The target is a phage protein of the HK97 gp10 family.

Target sequence: MNIRAEDLVDAVTEELDIYASEVAGAVKKTVTAVAKETVKVVKQKSPSASGAYKKSWAQKKTYDNAGSIQITVYNRKHYQLTHLLENGHAKTNGGRTRAFPHIAPAEEFAERELEQELRRKLGEGSP

Starting binder sequence: MYPGRYSLRLAVPFQPLFKLKEYVEDELKEALEKLKKAKSDEDKAIALAEFAKLVEEIVKKIKEKAKKIASGAIQVVREEEEEEEEE

Co-folded model of the target and the binder:
């Protein structure tokens, strides 16, 4: 076995790069999967008086680089309605419209699932 | 800044893991220089043992930081966003 000293540093550095890349990959896959499920949850809980609002929920990568990932779940075509439907709003003729919580429950789902899945994948760690 | 527009941001920063790798590389190079300067078989064995110990400590620190990502670095927030219309 003929291992040069310089080869030891390179080998250790390469293993650290592989591990960091595996962690980053696992994180990105998990955030992507949870975001996809979060879109399903927010759709399911959306008020359905018009199918167009419900169907407009989507996700997009806002940030994807070597040091972080961010995915945004948003209403692509009817974003103006999100606050009004979630909280209700004052009517021009008096009174208020009913609130339809759909974003808050999706937020709770996403937080729970993301933590659970990241803990499962990163807590198991590679020996 | 639109009070009538909500979205959900799912974000995880993992840059601290890569920063640790950069710091560790300098320490490994220093340990390598000691190994290169070792003259006797005894001094080489000591330098290799020191290098192996350094690697063990580095791996432990990296695994600890990865666990912190899982337990405390995630963000899921409801936020109001300024966003141009897409058509």
């Amino acid at each position: 076995m003929n291992i040069r000293a310089e080869d030891l540093v390179d080998a250790v550095t390469e293993e650290l790069d592989i591990y960091a890349s595996e962690v980053a990959g696992a994180v990105k896959k998990t955030v992507t999967a949870v975001a996809k499920e979060t879109v399903k949850v927010v759709k399911q809980k959306s008020p359905s008086a018009s199918g167009a609002y419900k169907k407009s929920w989507a996700q997009k990568k806002t940030y994807d680089n070597a040091g972080s990932i961010q995915i945004t779940v948003y209403n692509r075509k009817h974003y103006q309605l999100t606050h009004l439907l979630e909280n209700g709003h004052a009517k021009t003729n008096g009174g208020r419209t009913r609130a339809f919580p759909h974003i808050a429950p999706a937020e709770e789902f996403a937080e729970r699932e993301l933590e659970q899945e990241l803990r499962r994948k990163l807590g198991e760690g590679s020996p | 800044m639109y009070p009538g527009r909500y979205s959900l941001r799912l974000a995880v920063p993992f840059q601290p893991l890569f920063k640790l790798k950069e710091y560790v590389e300098d320490e490994l190079k220093e340990a390598l220089e000691k190994l290169k300067k070792a003259k006797s078989d005894e001094d080489k064995a000591i330098a290799l043992a020191e290098f192996a110990k350094l690697v063990e400590e580095i791996v432990k620190k990296i695994k600890e930081k990865a666990k912190k990502i899982a337990s405390g670095a995630i963000q899921v927030v409801r936020e109001e966003e300024e966003e141009e219309e897409e058509e």

All structures and effects on binding described here were computed from models of the complex, and none was measured.

## Trial 1: Glu85Asp

Glu85Asp, in the binder's acidic C-terminal tail, made no appreciable difference to predicted binding. The mutation shortened the side chain and kept its charge. Neither residue had a stable contact with the target, and the starting design was retained.

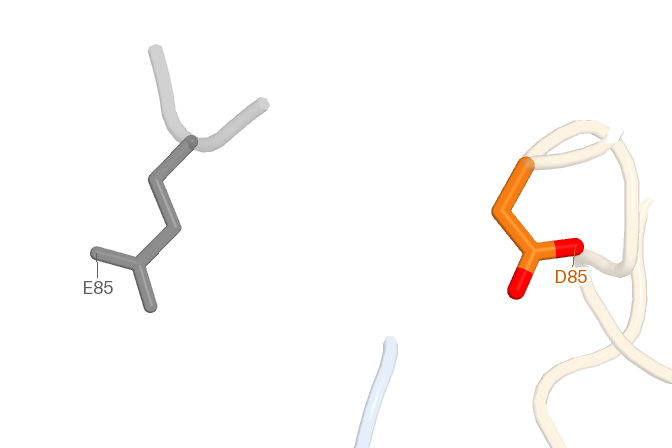
Binder Glu85Asp, with no target residue near enough to draw; in the close-ups, the old side chain is gray, the new one orange and target residues blue. Here and below, any dashes link polar atoms that lie close in one sampled model; the description keeps to bonds found in a majority of the models.

## Trial 2: Pro13Leu

Pro13Leu, at the end of the binder's first strand, came out level in the prediction and was not kept. Proline only grazed target Gly67 and Ser68, and leucine did the same, so the larger hydrophobic side chain apparently found nothing more to cover. Elsewhere, binder Glu25 gained a contact with target Thr13.

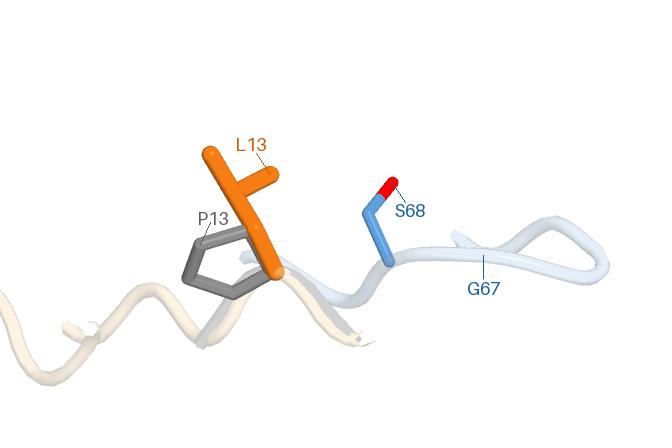
Binder Pro13Leu with target Gly67 and Ser68.

## Trial 3: Glu81Thr

Glu81Thr, in the binder's tail, was computed to be neutral. It removed a negative charge at a position that made no lasting target contact before or after. Binder Ala70 came up against target Arg119 in this model, but the starting design remained the best design so far.

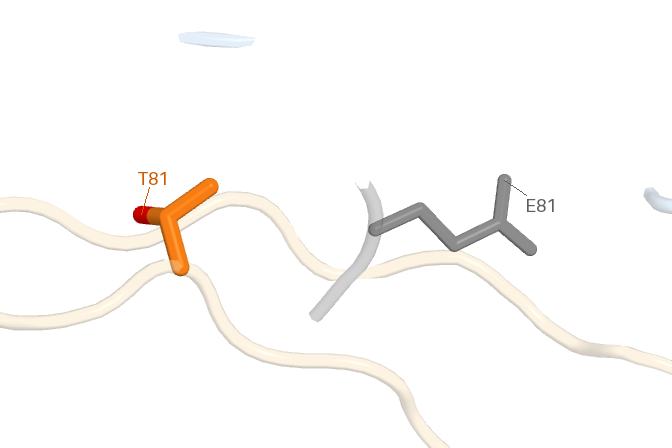
Binder Glu81Thr, with no target residue close enough to show.

## Trial 4: Glu86Val

With Glu86Val, also in the binder's tail, predicted binding was essentially unchanged. The hydrophobic valine formed no persistent contact with the target, just as the glutamate had formed none, and the mutation was dropped.

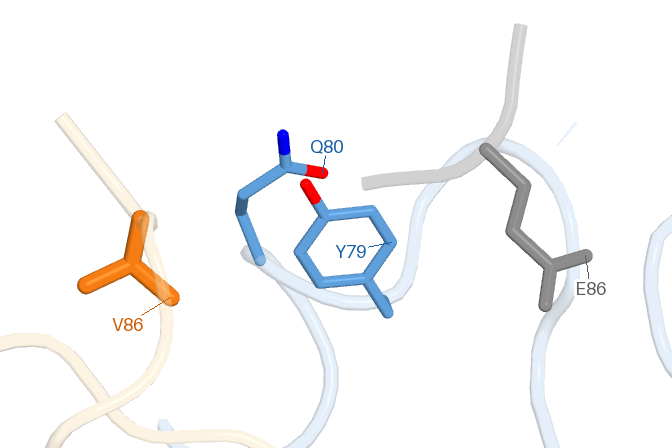
Binder Glu86Val with target Tyr79 and Gln80.

## Trial 5: Val12Met

Val12Met, in the binder's first strand, came out behind in the prediction and was rejected. Valine had rested against target Val27 and Val31 while its backbone hydrogen-bonded to that of target Ile69. The methionine variant could not be placed on the target with confidence, so its contacts were unknown. A short, β-branched side chain favors a strand, and the longer methionine may have fitted this site poorly, though that remained a guess.

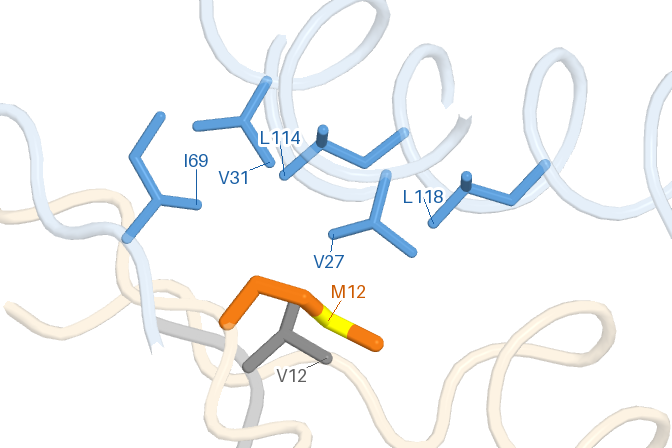
Binder Val12Met with target Val27, Val31, Ile69, Leu114 and Leu118.

## Trial 6: Gly4Tyr

Gly4Tyr, in the loop before the binder's first strand, left predicted binding about where it was. Glycine had only brushed target Tyr79 and His83, whereas tyrosine hydrogen-bonded to target Lys60 and lay against Thr62, Thr72 and Tyr74. Binder Pro3 also reached target Tyr79, but binder Tyr6 lost its backbone hydrogen bond to target Thr82. The gains and the loss may have offset each other, and glycine stayed.

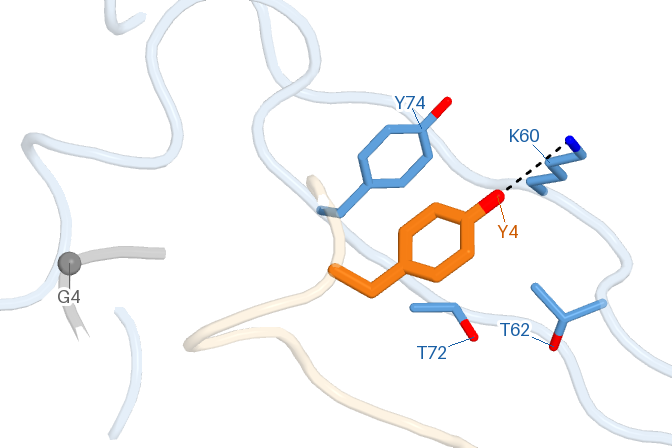
Binder Gly4Tyr with target Lys60, Thr62, Thr72 and Tyr74.

## Trial 7: Ile58Val

Ile58Val, in the binder's second helix, had no clear effect in the prediction and was not adopted. Isoleucine had packed against target Leu16, which the shorter valine hardly reached, while binder Glu25 picked up target Thr13. Close packing at this one spot appeared to be dispensable.

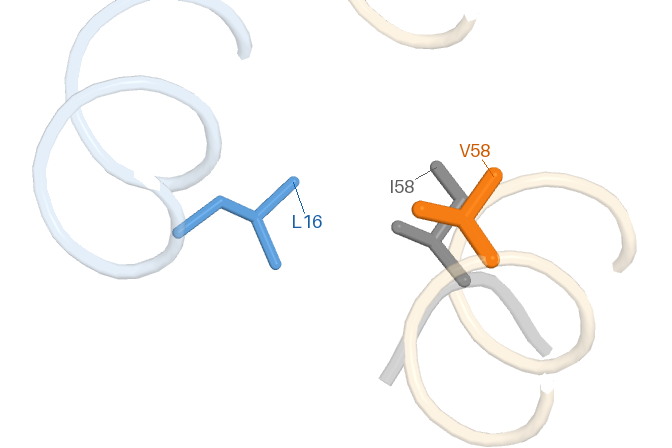
Binder Ile58Val with target Leu16.

## Trial 8: Lys67Phe

Lys67Phe, later in the binder's second helix, came out far ahead in the prediction and became the best design so far. Lysine had made only glancing contact with target Leu122 and Gly123. Phenylalanine settled against Leu118, Arg119 and Leu122 on the target's last helix. Two leucines and the aliphatic stem of an arginine offer a largely nonpolar surface, which an aromatic ring probably covered much better than a flexible, charged side chain.

The interface also shifted elsewhere. Binder Tyr2, Val59 and Ile62 gained contacts with target Tyr79, Tyr19 and Val23, respectively. Backbone hydrogen bonds from binder Tyr6 to target Thr82 and from binder Gln15 to target Gly67 disappeared, as did the contact of binder Leu28 with target Val12.

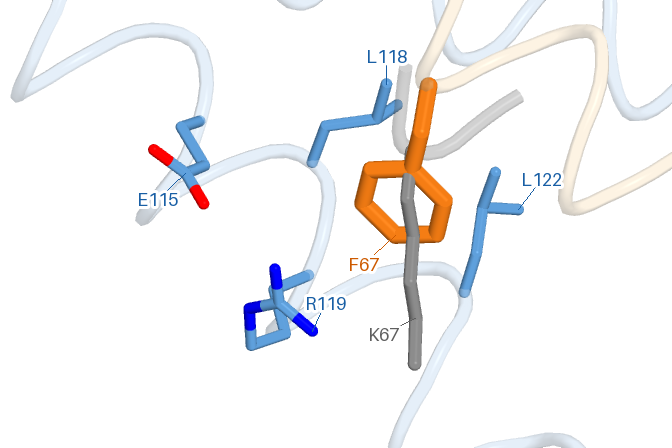
Binder Lys67Phe with target Glu115, Leu118, Arg119 and Leu122.

## Trial 9: Tyr6Leu

Tyr6Leu, in the binder's first strand, was computed to be neither favorable nor unfavorable. Leucine kept tyrosine's contacts with target Thr82, His83 and Ile103, added Glu86 and restored the backbone hydrogen bond to Thr82. Binder Leu28 and Phe51 also gained contacts with target Val12 and Leu8, respectively. The site seemed not to need an aromatic ring, but with no overall gain, tyrosine was retained.

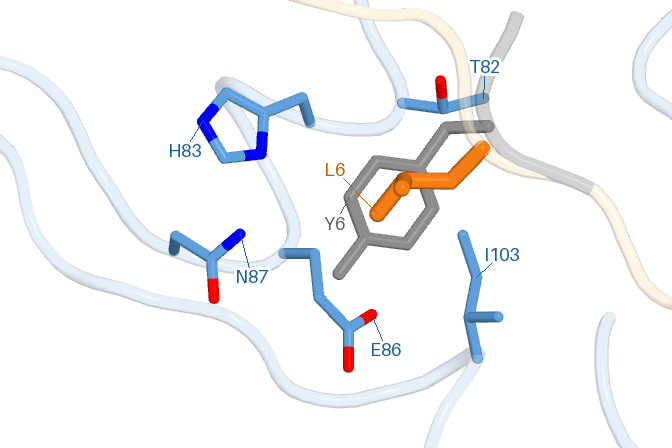
Binder Tyr6Leu with target Thr82, His83, Glu86, Asn87 and Ile103.

## Trial 10: Leu32Phe and Phe67Leu

Leu32Phe in the binder's first helix and Phe67Leu in its second together came out even with the best design so far, and neither was kept. At position 32, phenylalanine still touched target Ala5 and Val9 but exchanged Glu6 for Leu8. At position 67, leucine held on to target Leu118 and Arg119 and lost Leu122. Binder Phe51 also lost target Val9. Both positions stayed hydrophobic and may each have tolerated the swap, although a gain at one could have hidden a loss at the other.

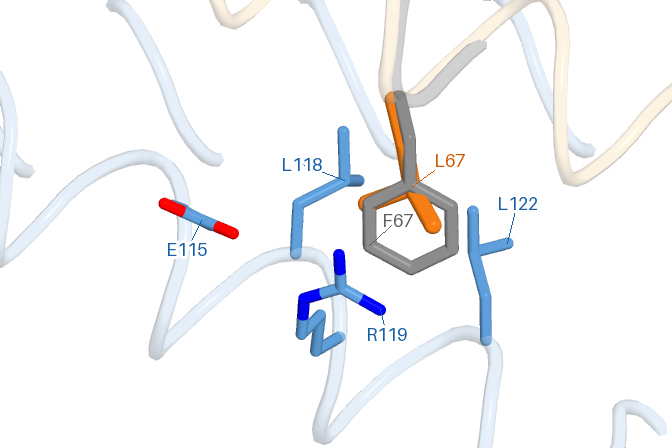
Binder Phe67Leu with target Glu115, Leu118, Arg119 and Leu122.

## Trial 11: Leu17Tyr

Leu17Tyr, early in the binder's first helix, was expected to hurt binding and was discarded. Leucine had sat against target Val23 and Ala24, while tyrosine found no stable contact. The bulkier ring with its polar hydroxyl probably suited this small nonpolar patch poorly. Target Ile69 gained a contact with binder Val12 but lost one with binder Phe14, and binder Tyr2 left target Tyr79.

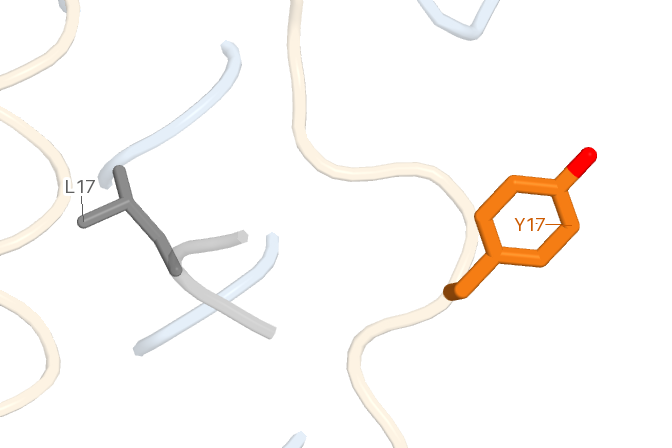
Binder Leu17Tyr, with no target residue within drawing range.

## Trial 12: Phe14Leu

Phe14Leu, in the loop after the binder's first strand, gave stronger predicted binding and was carried forward alongside Phe67. Leucine kept the contacts with target Ala24, Val27, Gly67 and Ser68, as well as the backbone hydrogen bond to Gly67, but gave up Lys28 and Ile69. Farther away, binder Phe51 gained target Leu8. The local contacts did not explain the improvement. The smaller side chain may simply have fitted more easily between the target's helix and loop.

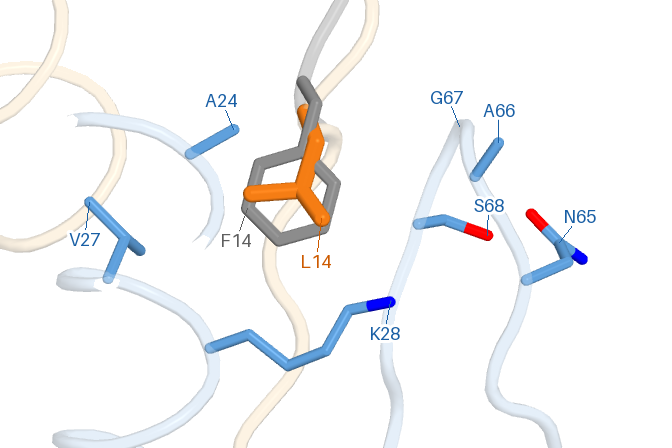
Binder Phe14Leu with target Ala24, Val27, Lys28, Asn65, Ala66, Gly67 and Ser68.

## Trial 13: Phe67Asn

Phe67Asn, in the binder's second helix, fell far behind in the prediction, so phenylalanine stayed. Asparagine lost the packing against target Leu118, Arg119 and Leu122 and merely skimmed Glu124. Binder Tyr6 meanwhile traded its packing against target Thr82 for a backbone hydrogen bond. Lysine and asparagine had now both fared much worse than phenylalanine, while leucine had held level in a double mutant. This suggested that the site needed a sizeable hydrophobic group, though perhaps not an aromatic one.

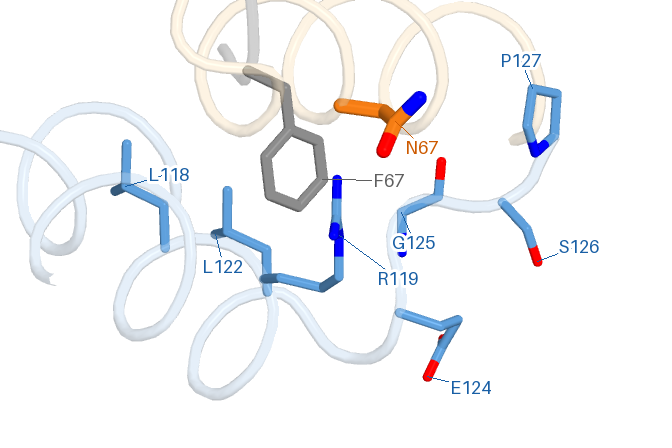
Binder Phe67Asn with target Leu118, Arg119, Leu122, Glu124, Gly125, Ser126 and Pro127.

## Trial 14: Glu87Ile

Glu87Ile, at the binder's last residue, was expected neither to help nor to hurt and was left out. As at the other tail positions, neither the old nor the new side chain engaged the target in any consistent way.

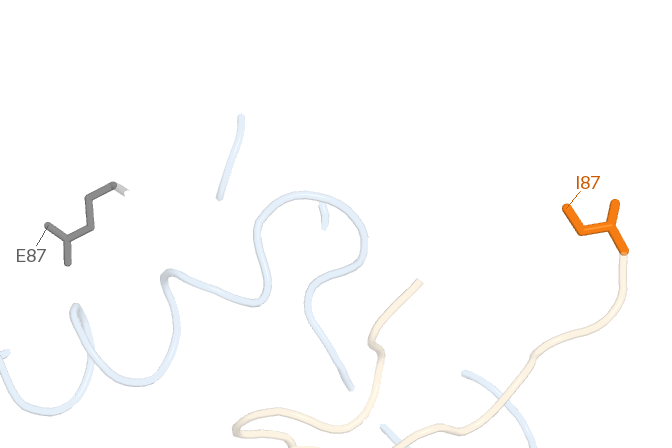
Binder Glu87Ile, with no target residue near enough to appear.

## Trial 15: Phe51Glu

Phe51Glu, in the binder's second helix, was computed to be unfavorable and was not kept. Phenylalanine had covered Leu8, Val9 and Val12 on the target's first helix, and glutamate reached only Leu8. The likely costs were the lost hydrophobic packing and a charge placed against a nonpolar face.

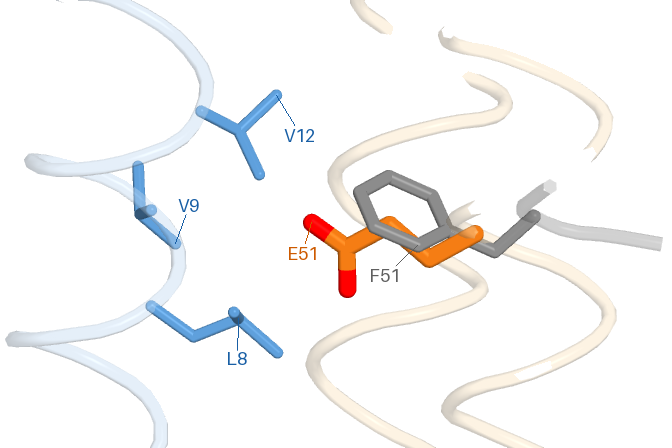
Binder Phe51Glu with target Leu8, Val9 and Val12.

## Trial 16: Phe51Asn

With Phe51Asn, at the same binder position, predicted binding was much weaker than for the best design so far, and phenylalanine again stayed. Asparagine held no stable contact with target Leu8, Val9 or Val12. Binder Leu32 and Lys36 also stopped packing against target Glu6, although Lys36 gained target Ala5 and binder Tyr6 gained target Glu86.

Since the neutral asparagine cost more than glutamate had, charge alone could not account for these results. Coverage of the nonpolar face fitted them better: phenylalanine spanned it, glutamate's longer stem reached part of it, and asparagine fell short.

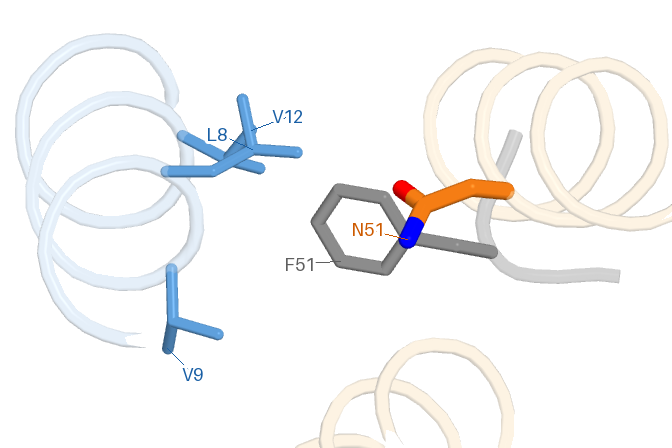
Binder Phe51Asn with target Leu8, Val9 and Val12.

## Trial 17: Ala11Arg and Pro13His

Ala11Arg and Pro13His, both in the binder's first strand, together came out ahead in the prediction and were kept. Arginine preserved alanine's contact with target Gln70 and extended to Tyr63. Histidine, like proline, only grazed target Gly67 and Ser68, and it lightly touched Tyr63 too. Binder Val12 gained target Val31, while binder Leu14 lost target Ser68 and binder Phe18 lost target Ala20.

Arginine often lies well against an aromatic ring, and removing a proline can ease a strand's geometry, though Pro13Leu had made no difference earlier. Neither mutation was tried alone, so the gain could not be assigned to either.

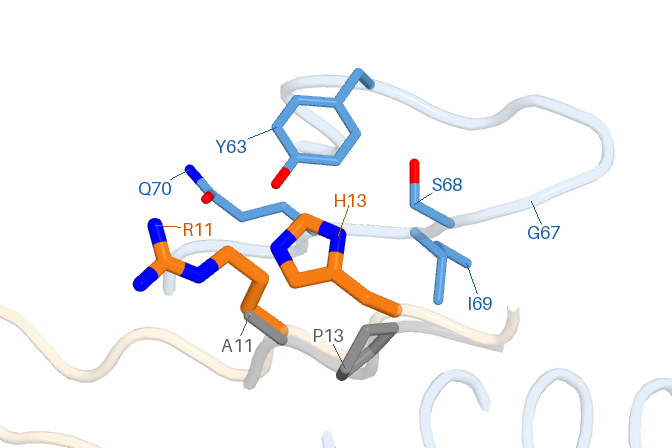
Binder Ala11Arg and Pro13His with target Tyr63, Gly67, Ser68, Ile69 and Gln70.

## The final design

The best design overall carried Ala11Arg, Pro13His, Phe14Leu and Lys67Phe. It came out far ahead of the starting binder in the prediction, with a confidently modelled interface.

Final binder sequence: MYPGRYSLRLRVHLQPLFKLKEYVEDELKEALEKLKKAKSDEDKAIALAEFAKLVEEIVKKIKEKAFKIASGAIQVVREEEEEEEEE

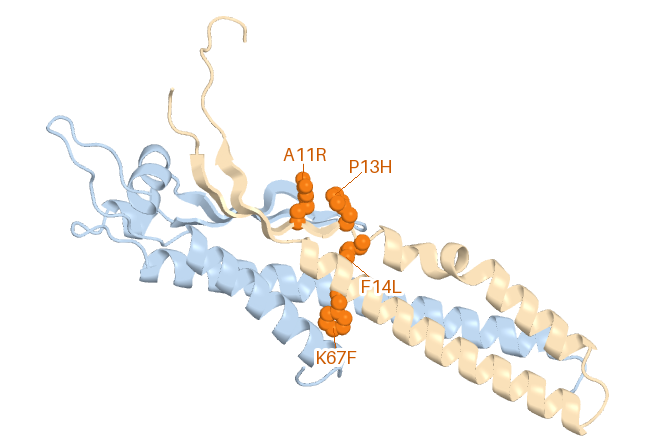
The whole final complex, with the target pale blue, the binder pale orange and the side chains that differ from the start as orange spheres.

## What the target wants from a binder

The predictions favored a binder strand paired with the target's, with backbone hydrogen bonds from binder Leu8, Leu10, Val12 and the adjoining Leu14 to target Val73, Ile71, Ile69 and Gly67, respectively. Compact aliphatic side chains suited this stretch and the start of the next helix. Valine was preferred to methionine at binder position 12, leucine to phenylalanine at 14, and leucine to tyrosine at 17. Arg11 and His13, near target Tyr63, were favorable as a pair.

The largest predicted effects came from two positions on the binder's second helix, both of which favored a large hydrophobic side chain. Phe51 covered target Leu8, Val9 and Val12, and Phe67 covered target Leu118, Arg119 and Leu122. Binder Ile74 and Val76 added packing along the target's last helix, and binder Lys36 and Lys63 formed salt bridges with target Glu6 and Glu124, though these positions were never varied.

The changes to avoid, on these predictions, were polar or charged residues at binder positions 51 and 67 and the bulkier residues tried at 12, 14 and 17. The substitutions at binder positions 4, 6 and 58 and in the acidic tail were tolerated but brought no predicted gain.